# Fitting a nanobody to a bacterial DUF493 protein

The starting design is a 122-residue nanobody that sits across the strands of a bacterial DUF493 domain-containing protein and reaches a neighbouring loop. All structures and binding outcomes here are computed predictions, with nothing measured in an assay.

Target: MTTQPPDPKLTMVYPCAWVFKVIGADPAALRAAAAEVFGDTPCAISTSNSSRTGRYHCLNLQVAVADEATRQTFHHQLKQHAAVKLVL

Starting nanobody: QVQLVESGGGLVQAGASLRLSCAASGSISDIEFGLMGWYRQAPGKQRELVAAIDTDGTILNYADSVKGRFTISRDRAKNMVYLQMNSLKPEDTAVYYCNFQWLTDDDPGNSWGQGTQVTVSS

In silico complex, binder last:
Amino acid sequence: MTTQPPDPKLTMVYPCAWVFKVIGADPAALRAAAAEVFGDTPCAISTSNSSRTGRYHCLNLQVAVADEATRQTFHHQLKQHAAVKLVL
Amino acid sequence: QVQLVESGGGLVQAGASLRLSCAASGSISDIEFGLMGWYRQAPGKQRELVAAIDTDGTILNYADSVKGRFTISRDRAKNMVYLQMNSLKPEDTAVYYCNFQWLTDDDPGNSWGQGTQVTVSS
Repeated sequence: MTTQPPDPKLTMVYPCAWVFKVIGADPAALRAAAAEVFGDTPCAISTSNSSRTGRYHCLNLQVAVADEATRQTFHHQLKQHAAVKLVL
Repeated sequence: QVQLVESGGGLVQAGASLRLSCAASGSISDIEFGLMGWYRQAPGKQRELVAAIDTDGTILNYADSVKGRFTISRDRAKNMVYLQMNSLKPEDTAVYYCNFQWLTDDDPGNSWGQGTQVTVSS
């Protein structure tokens, strides 16, 4: 069996950036949910497409996460928030 | 409904490569948002995200433990999602599942494949 050499090194340093994609009916409420969940953790927010009917909006939330447990906690808290219809 | 079928798993030695494939089929029109991903579950552990790619082809995330070794990609025309796994380690041993999460109008949807076993021996 042939062992392949590693790919060119991608340097990953914690904390590292993670992107949560959240979808909901009210973009202001989505921003409020991000503020509530992330607290003092800096979050870069960018908009994505609305739904074709204009009923839903999508935000990309980029945050620095310290570890897998923190990432899973943020995901769970976003998923449980009333303003968030779906976390991708 | 979307049906997902994984393939490409097997038994390999540490340092080897495998390519997993996920074929998506079914009749869901008007998908507005979607995310396809690979997850894995080792015995006695919770299922964890490995890699995710949205329906526009944007790679969103990789799990830290696989960064630099695994690459997610998709073929939109064939409704396929791939996971290229290089430099496999015994710690990568798990059942790997393809997942599709989507939103149409008011209906969120979620589909899982049956899983494919990857076993990496030392």

Numbering runs sequentially along each chain, without an antibody scheme. All three binding loops take part: Phe33 in CDR1 and Leu103 in CDR3 meet target Ile23, while Asp54 in CDR2 pairs with target Lys21. Each variant changes the best nanobody so far, called the parent sequence, and is compared with it.

## The binding loops across the target's face

In Leu35Arg/Asp106Gly, the original leucine touches target Leu88, and the aspartate forms a salt bridge to target Arg55 and hydrogen bonds to Tyr56 and Lys85. Is this variant deleterious to binding? No, it is predicted to be neutral, and the parent sequence stays.

In a shifted pose, Arg35 still reaches target Leu88 and Gly106 keeps the backbone bond to target Lys85. The aspartate's side chain seems dispensable here.

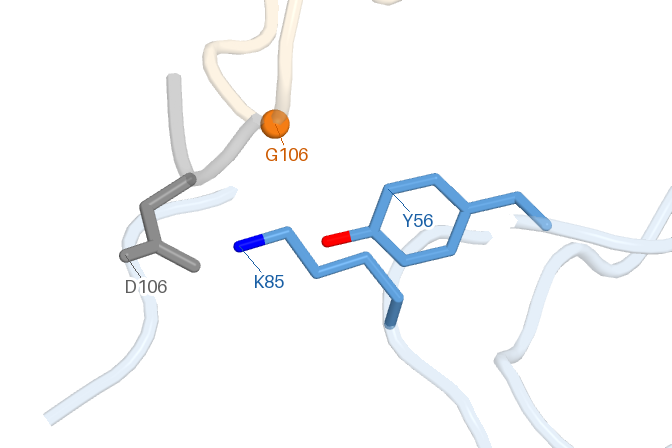
Asp106Gly near target Tyr56 and Lys85, with the old binder overlaid on the new pose, the old side chain gray, the new orange and target residues blue. In every panel, a dashed line is a polar contact in that particular model; only those that persist from model to model count as bonds in the text.

Asp54Asn/Asn61Ser alters the salt bridge partner of target Lys21 and an asparagine that touches target Trp18 and bonds to the Val19 backbone. Stronger binder, weaker binder or no change? Weaker, by prediction, with no reliable pose. Losing the charge opposite the lysine is a plausible cause, though the changes are not tested separately.

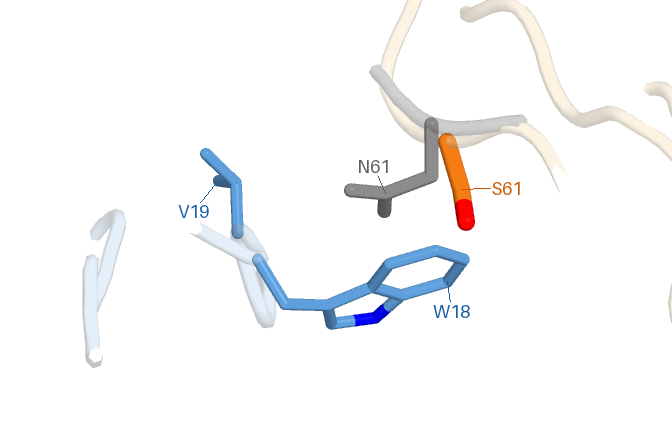
Asn61Ser overlaid on the earlier pose, beside target Trp18 and Val19.

Phe33Ser/Leu103Ser replaces two neighbours of target Ile23. The phenylalanine also meets target Asn49 through Ser51 and Cys58, and the leucine meets target Tyr56 and Lys85. What verdict would you give? Unfavourable: predicted binding falls and the placement becomes uncertain. Serines are probably too small and polar to cover this hydrophobic patch.

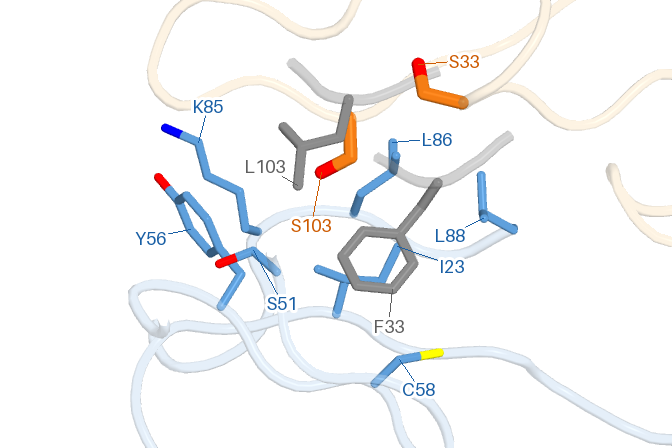
Phe33Ser/Leu103Ser overlaid on the earlier pose, around target Ile23, Tyr56 and Cys58.

Asp106Ile/Pro108Gln changes the aspartate bonded to target Arg55, Tyr56 and Lys85, plus a proline that grazes that lysine. Does binding get worse or better? Worse, the prediction says, and no dependable pose emerges. Since glycine is tolerated at 106, the lost salt bridge alone is an unlikely explanation; added bulk or an altered loop shape may matter.

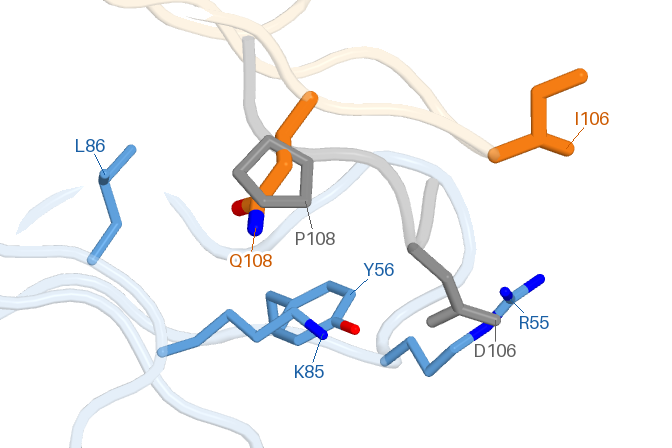
Asp106Ile/Pro108Gln overlaid on the earlier pose, near target Arg55, Tyr56 and Lys85.

Glu32Arg/Phe33Ile replaces a glutamate resting against target Ser51 and the ring lying between that serine and target Ile23. Would it raise or lower binding? It is predicted to raise it greatly, and this variant becomes the parent sequence.

The pose shifts. Arg32 lies along target Arg52, bonds to the target's Ser50 backbone and uses its own backbone to bond to target Asn49. Ile33 keeps target Ile23 and adds Tyr56, while binder Asp56 gains a hydrogen bond to target Ser48. A smaller hydrophobic side chain may let the loops settle closer, but either change could be responsible.

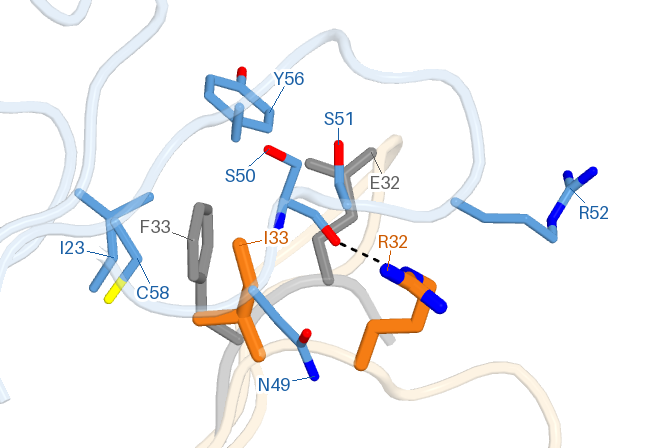
Glu32Arg/Phe33Ile near target Ile23, Asn49 through Arg52 and Tyr56, with the old binder overlaid on the new pose.

## Around target Lys21 and Leu88

Asp54Gln/Ser111Asn changes the aspartate paired with target Lys21 and a serine with no lasting contact. Is it deleterious? Yes, severely so in the prediction.

Gln54 hydrogen-bonds to target Lys21 and Asn60, but the pose moves and binder Asp56 loses target Ser48 and Asn49. Both variants with a neutral amide at 54 fare worse, suggesting that the charge matters.

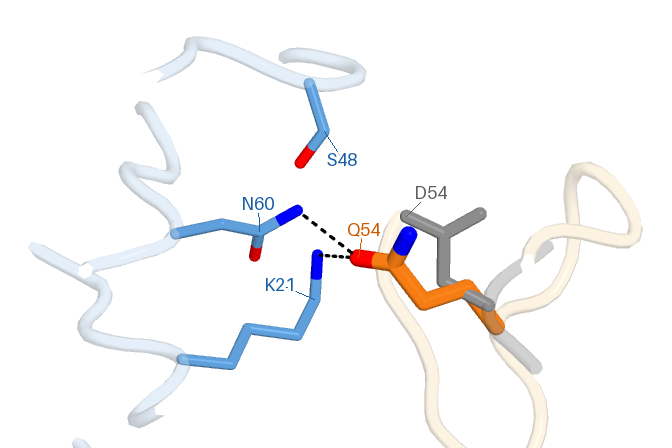
Asp54Gln with target Lys21, Ser48 and Asn60.

In Gly34Leu/Gln101Leu, the original glycine skims target Lys21 and Leu88, and the glutamine leans on the latter. Is the result stronger, weaker or unchanged? Much weaker, as modelled.

Both leucines reach target Ile23, but in the shifted pose Ile33 loses that residue and Arg32 loses its backbone bond to target Asn49. The extra bulk seems to crowd an already occupied patch.

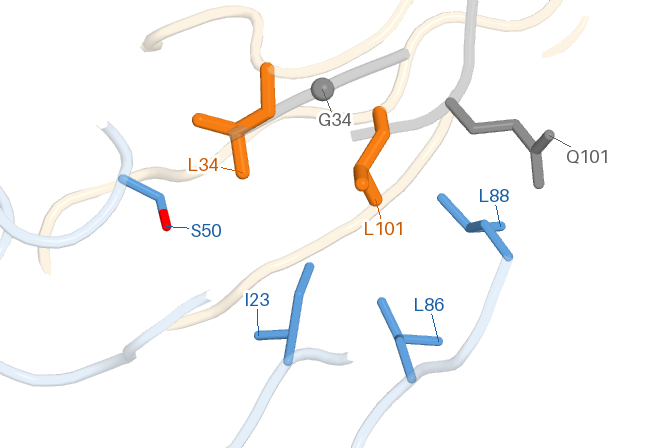
Gly34Leu/Gln101Leu with target Ile23, Ser50, Leu86 and Leu88.

## The target loop from Ser50 to Tyr56

Leu35Ile/Asp105Glu changes the leucine on target Leu88 and an aspartate that, in the current parent sequence, hydrogen-bonds to target Ser51, Thr53 and, through its backbone, Arg55. What is your verdict? Unfavourable; computed binding goes down.

Glu105 keeps those bonds and Ile35 touches target Lys21 and Leu88, so the local contacts do not explain the drop. Elsewhere, binder Asp56 eases away from target Asn49, and binder Leu60 from target Lys21.

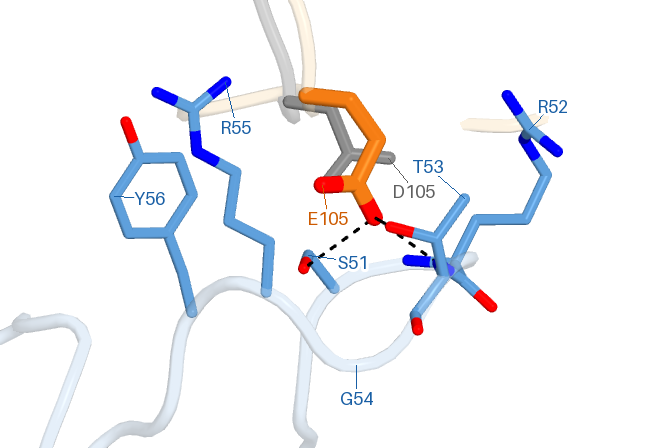
Asp105Glu against target Ser51 through Tyr56.

Arg32Ile/Leu60Lys replaces the arginine engaging target Asn49, Ser50 and Arg52, and a leucine covering target Val19 and Lys21. Worse or better? The prediction is worse.

Ile32 touches target Asn49 and Arg52 without the former hydrogen bonds, Lys60 finds no stable partner, and binder Asp56 loses its bonds too. Repulsion between the new lysine and target Lys21 may contribute.

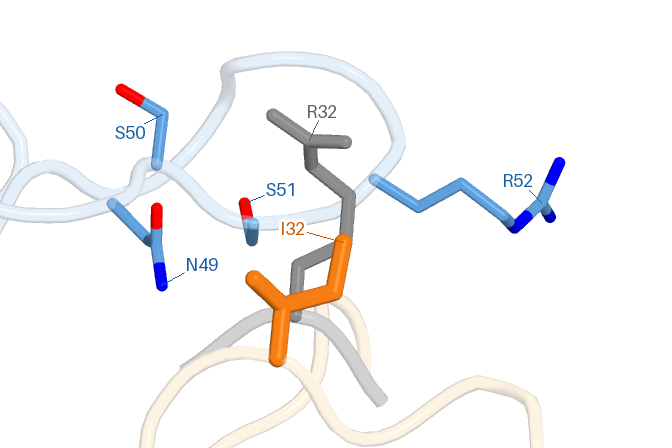
Arg32Ile beside target Asn49 through Arg52.

Trp102Gln/Asp105Arg swaps a tryptophan that brushes target Leu86 and the aspartate bonded to target Ser51 and Thr53. Should binding rise or fall? It is expected to fall sharply, with no trustworthy pose. A long, positive arginine probably suits neither the loop's hydrogen-bond donors nor nearby target Arg52 and Arg55.

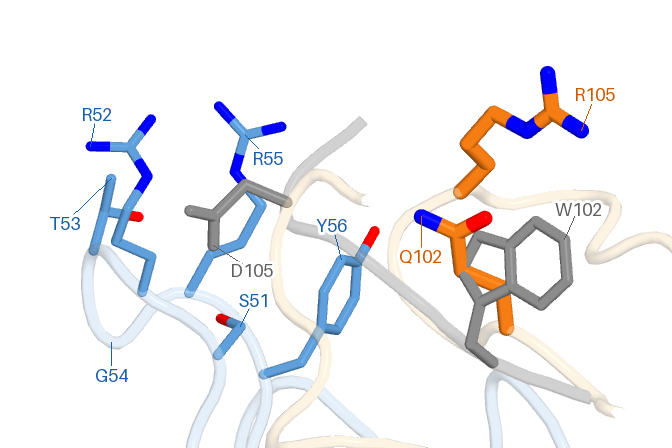
Trp102Gln/Asp105Arg overlaid on the earlier pose, by target Ser51 through Tyr56.

Asp105Thr/Ser111Gly changes that same loop-binding aspartate and a serine without a regular partner. Does it harm binding? Yes, the predicted loss is large.

Thr105 only grazes target Tyr56, and binder Leu103 loses target Ile23. Polarity alone appears insufficient to replace the carboxylate.

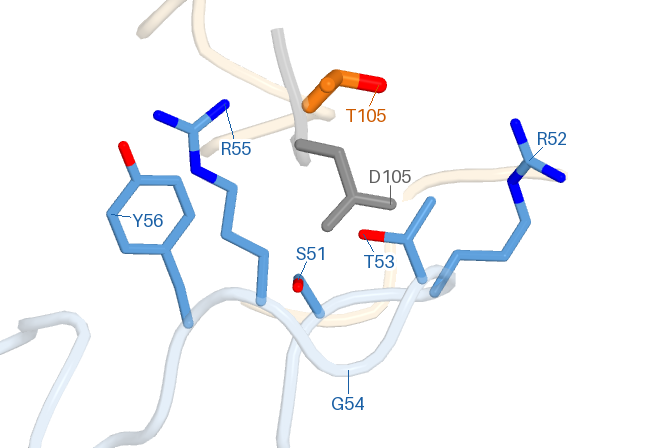
Asp105Thr beside target Ser51 through Tyr56.

Leu103Ala/Asp105Phe replaces the leucine against target Ile23, Tyr56 and Lys85, and the aspartate holding target Ser51 and Thr53. Which bin fits: stronger, weaker or no change? Far weaker in the prediction, with no settled pose. Alanine probably leaves a gap, while a phenyl ring cannot reproduce the aspartate's hydrogen bonds.

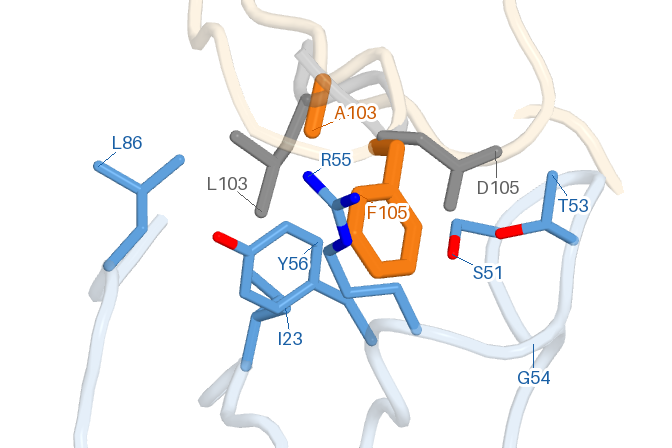
Leu103Ala/Asp105Phe overlaid on the earlier pose, near target Ile23, Ser51, Thr53 and Tyr56.

Ile33Gln/Asp105Tyr alters the isoleucine nestled among target Ile23, Tyr56 and Cys58, together with the same loop-bound aspartate. How would you judge it? Very unfavourable: modelled binding drops steeply and the pose is unresolved. A polar amide on a hydrophobic patch and a bulky ring in a polar loop could each be the cause.

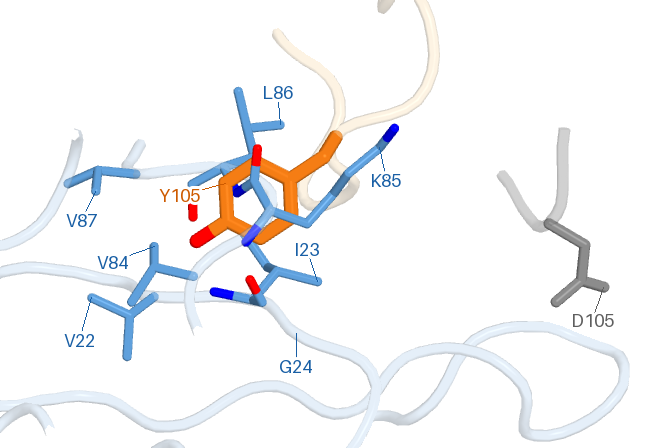
Asp105Tyr overlaid on the earlier pose, with target Val22 through Gly24 and Val84 through Val87.

Arg32Asp/Ile33Tyr changes the arginine along target Asn49, Ser50 and Arg52, and the isoleucine on target Ile23. Does binding worsen or improve? It is predicted to be far worse.

The nanobody adopts a different pose, with Tyr33 touching target Ile23, Ser51 and Leu86. Asp32 bonds to target Ser51 and Thr53, the partners of Asp105 in the parent sequence. The new carboxylate may compete for that site and draw the binder into a poorer arrangement.

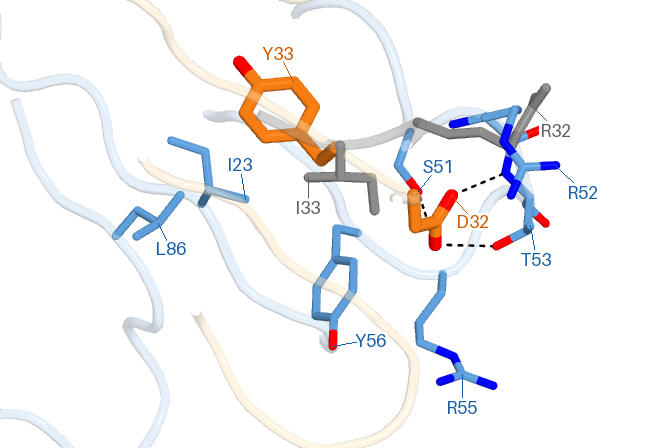
Arg32Asp/Ile33Tyr near target Ile23, Ser51, Thr53 and Leu86, with the old binder overlaid on the new pose.

## The strands and the loop beside them

In Asp56Glu/Pro108Thr, the original aspartate hydrogen-bonds to target Ser48 and Asn49, while the proline now has no consistent contact. Would you expect higher or lower binding? Higher, by prediction, and both changes join the parent sequence.

Glu56 keeps the bonds to target Ser48 and the Asn49 backbone, and fits more snugly against the serine. Thr108 brushes target Leu86, which binder Leu103 now contacts, and Arg32 gains a bond to target Asn49. Glutamate's longer reach may help, as may a subtly reshaped CDR3.

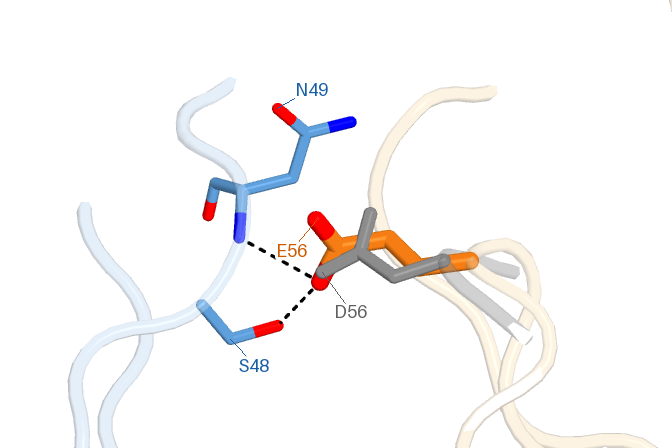
Asp56Glu with target Ser48 and Asn49.

Ile28Leu/Asn61Gly changes an isoleucine with no persistent contact and the asparagine that touches target Trp18 and bonds to the Val19 backbone. Is it deleterious? No, it is predicted to be advantageous, and it becomes the parent sequence.

Gly61 scarcely meets target Ala17 and Trp18, but the pose shifts so that binder Leu60 rests on the tryptophan and forms a backbone-to-backbone bond with target Val19. Arg32 gives up its newest bond, and Ile33 loses target Tyr56. Glycine may let the backbones approach, although Leu28 could contribute indirectly.

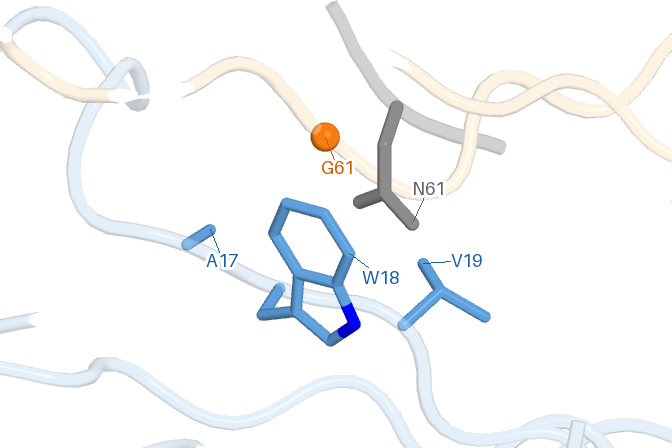
Asn61Gly with target Ala17, Trp18 and Val19.

Leu103Gly/Asp105Leu replaces the leucine among target Ile23, Tyr56, Lys85 and Leu86, and the aspartate bonded to target Ser51, Thr53 and Arg55. Stronger, weaker or the same? Predicted binding is much weaker, with no convincing pose. CDR3 probably loses its hydrophobic and polar footholds together.

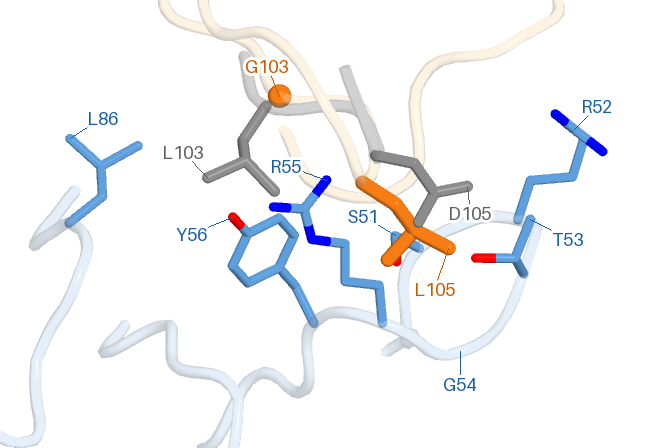
Leu103Gly/Asp105Leu overlaid on the earlier pose, near target Ser51 through Tyr56 and Leu86.

## The whole interface

The best design carries Ile28Leu/Glu32Arg/Phe33Ile/Asp56Glu/Asn61Gly/Pro108Thr and is predicted to bind far better than the start, with a confidently modelled interface.

Final nanobody: QVQLVESGGGLVQAGASLRLSCAASGSLSDIRIGLMGWYRQAPGKQRELVAAIDTEGTILGYADSVKGRFTISRDRAKNMVYLQMNSLKPEDTAVYYCNFQWLTDDDTGNSWGQGTQVTVSS

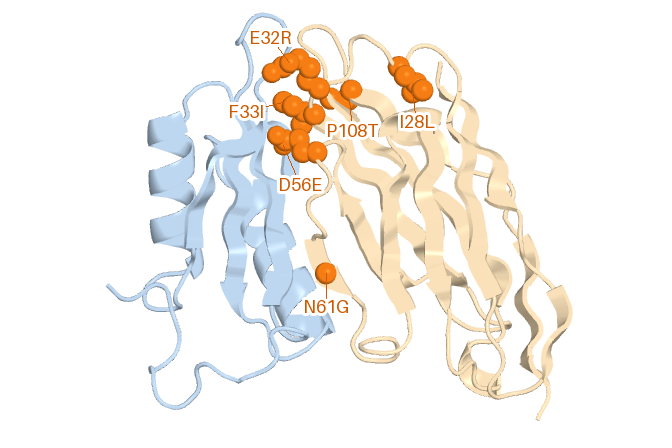
The final complex, with the target pale blue, the binder pale orange and side chains that differ from the start as orange spheres.

The predictions favor medium-sized hydrophobic side chains over target Ile23, supplied by binder Ile33 and Leu103. Around them they favor well-placed acids: Asp54 opposite target Lys21, Glu56 at target Ser48 and Asn49, and Asp105 at target Ser51 and Thr53. Binder Arg32 follows the target loop, while Leu60, with glycine next to it, lies against the strand bearing target Trp18 and Val19.

Because the changes come in pairs, each individual preference is an inference. Taken together, the predictions argue against neutralizing binder position 54, putting tiny or polar residues at 33 and 103, crowding 34 and 101, and replacing Asp105, where even the variant carrying glutamate falls short.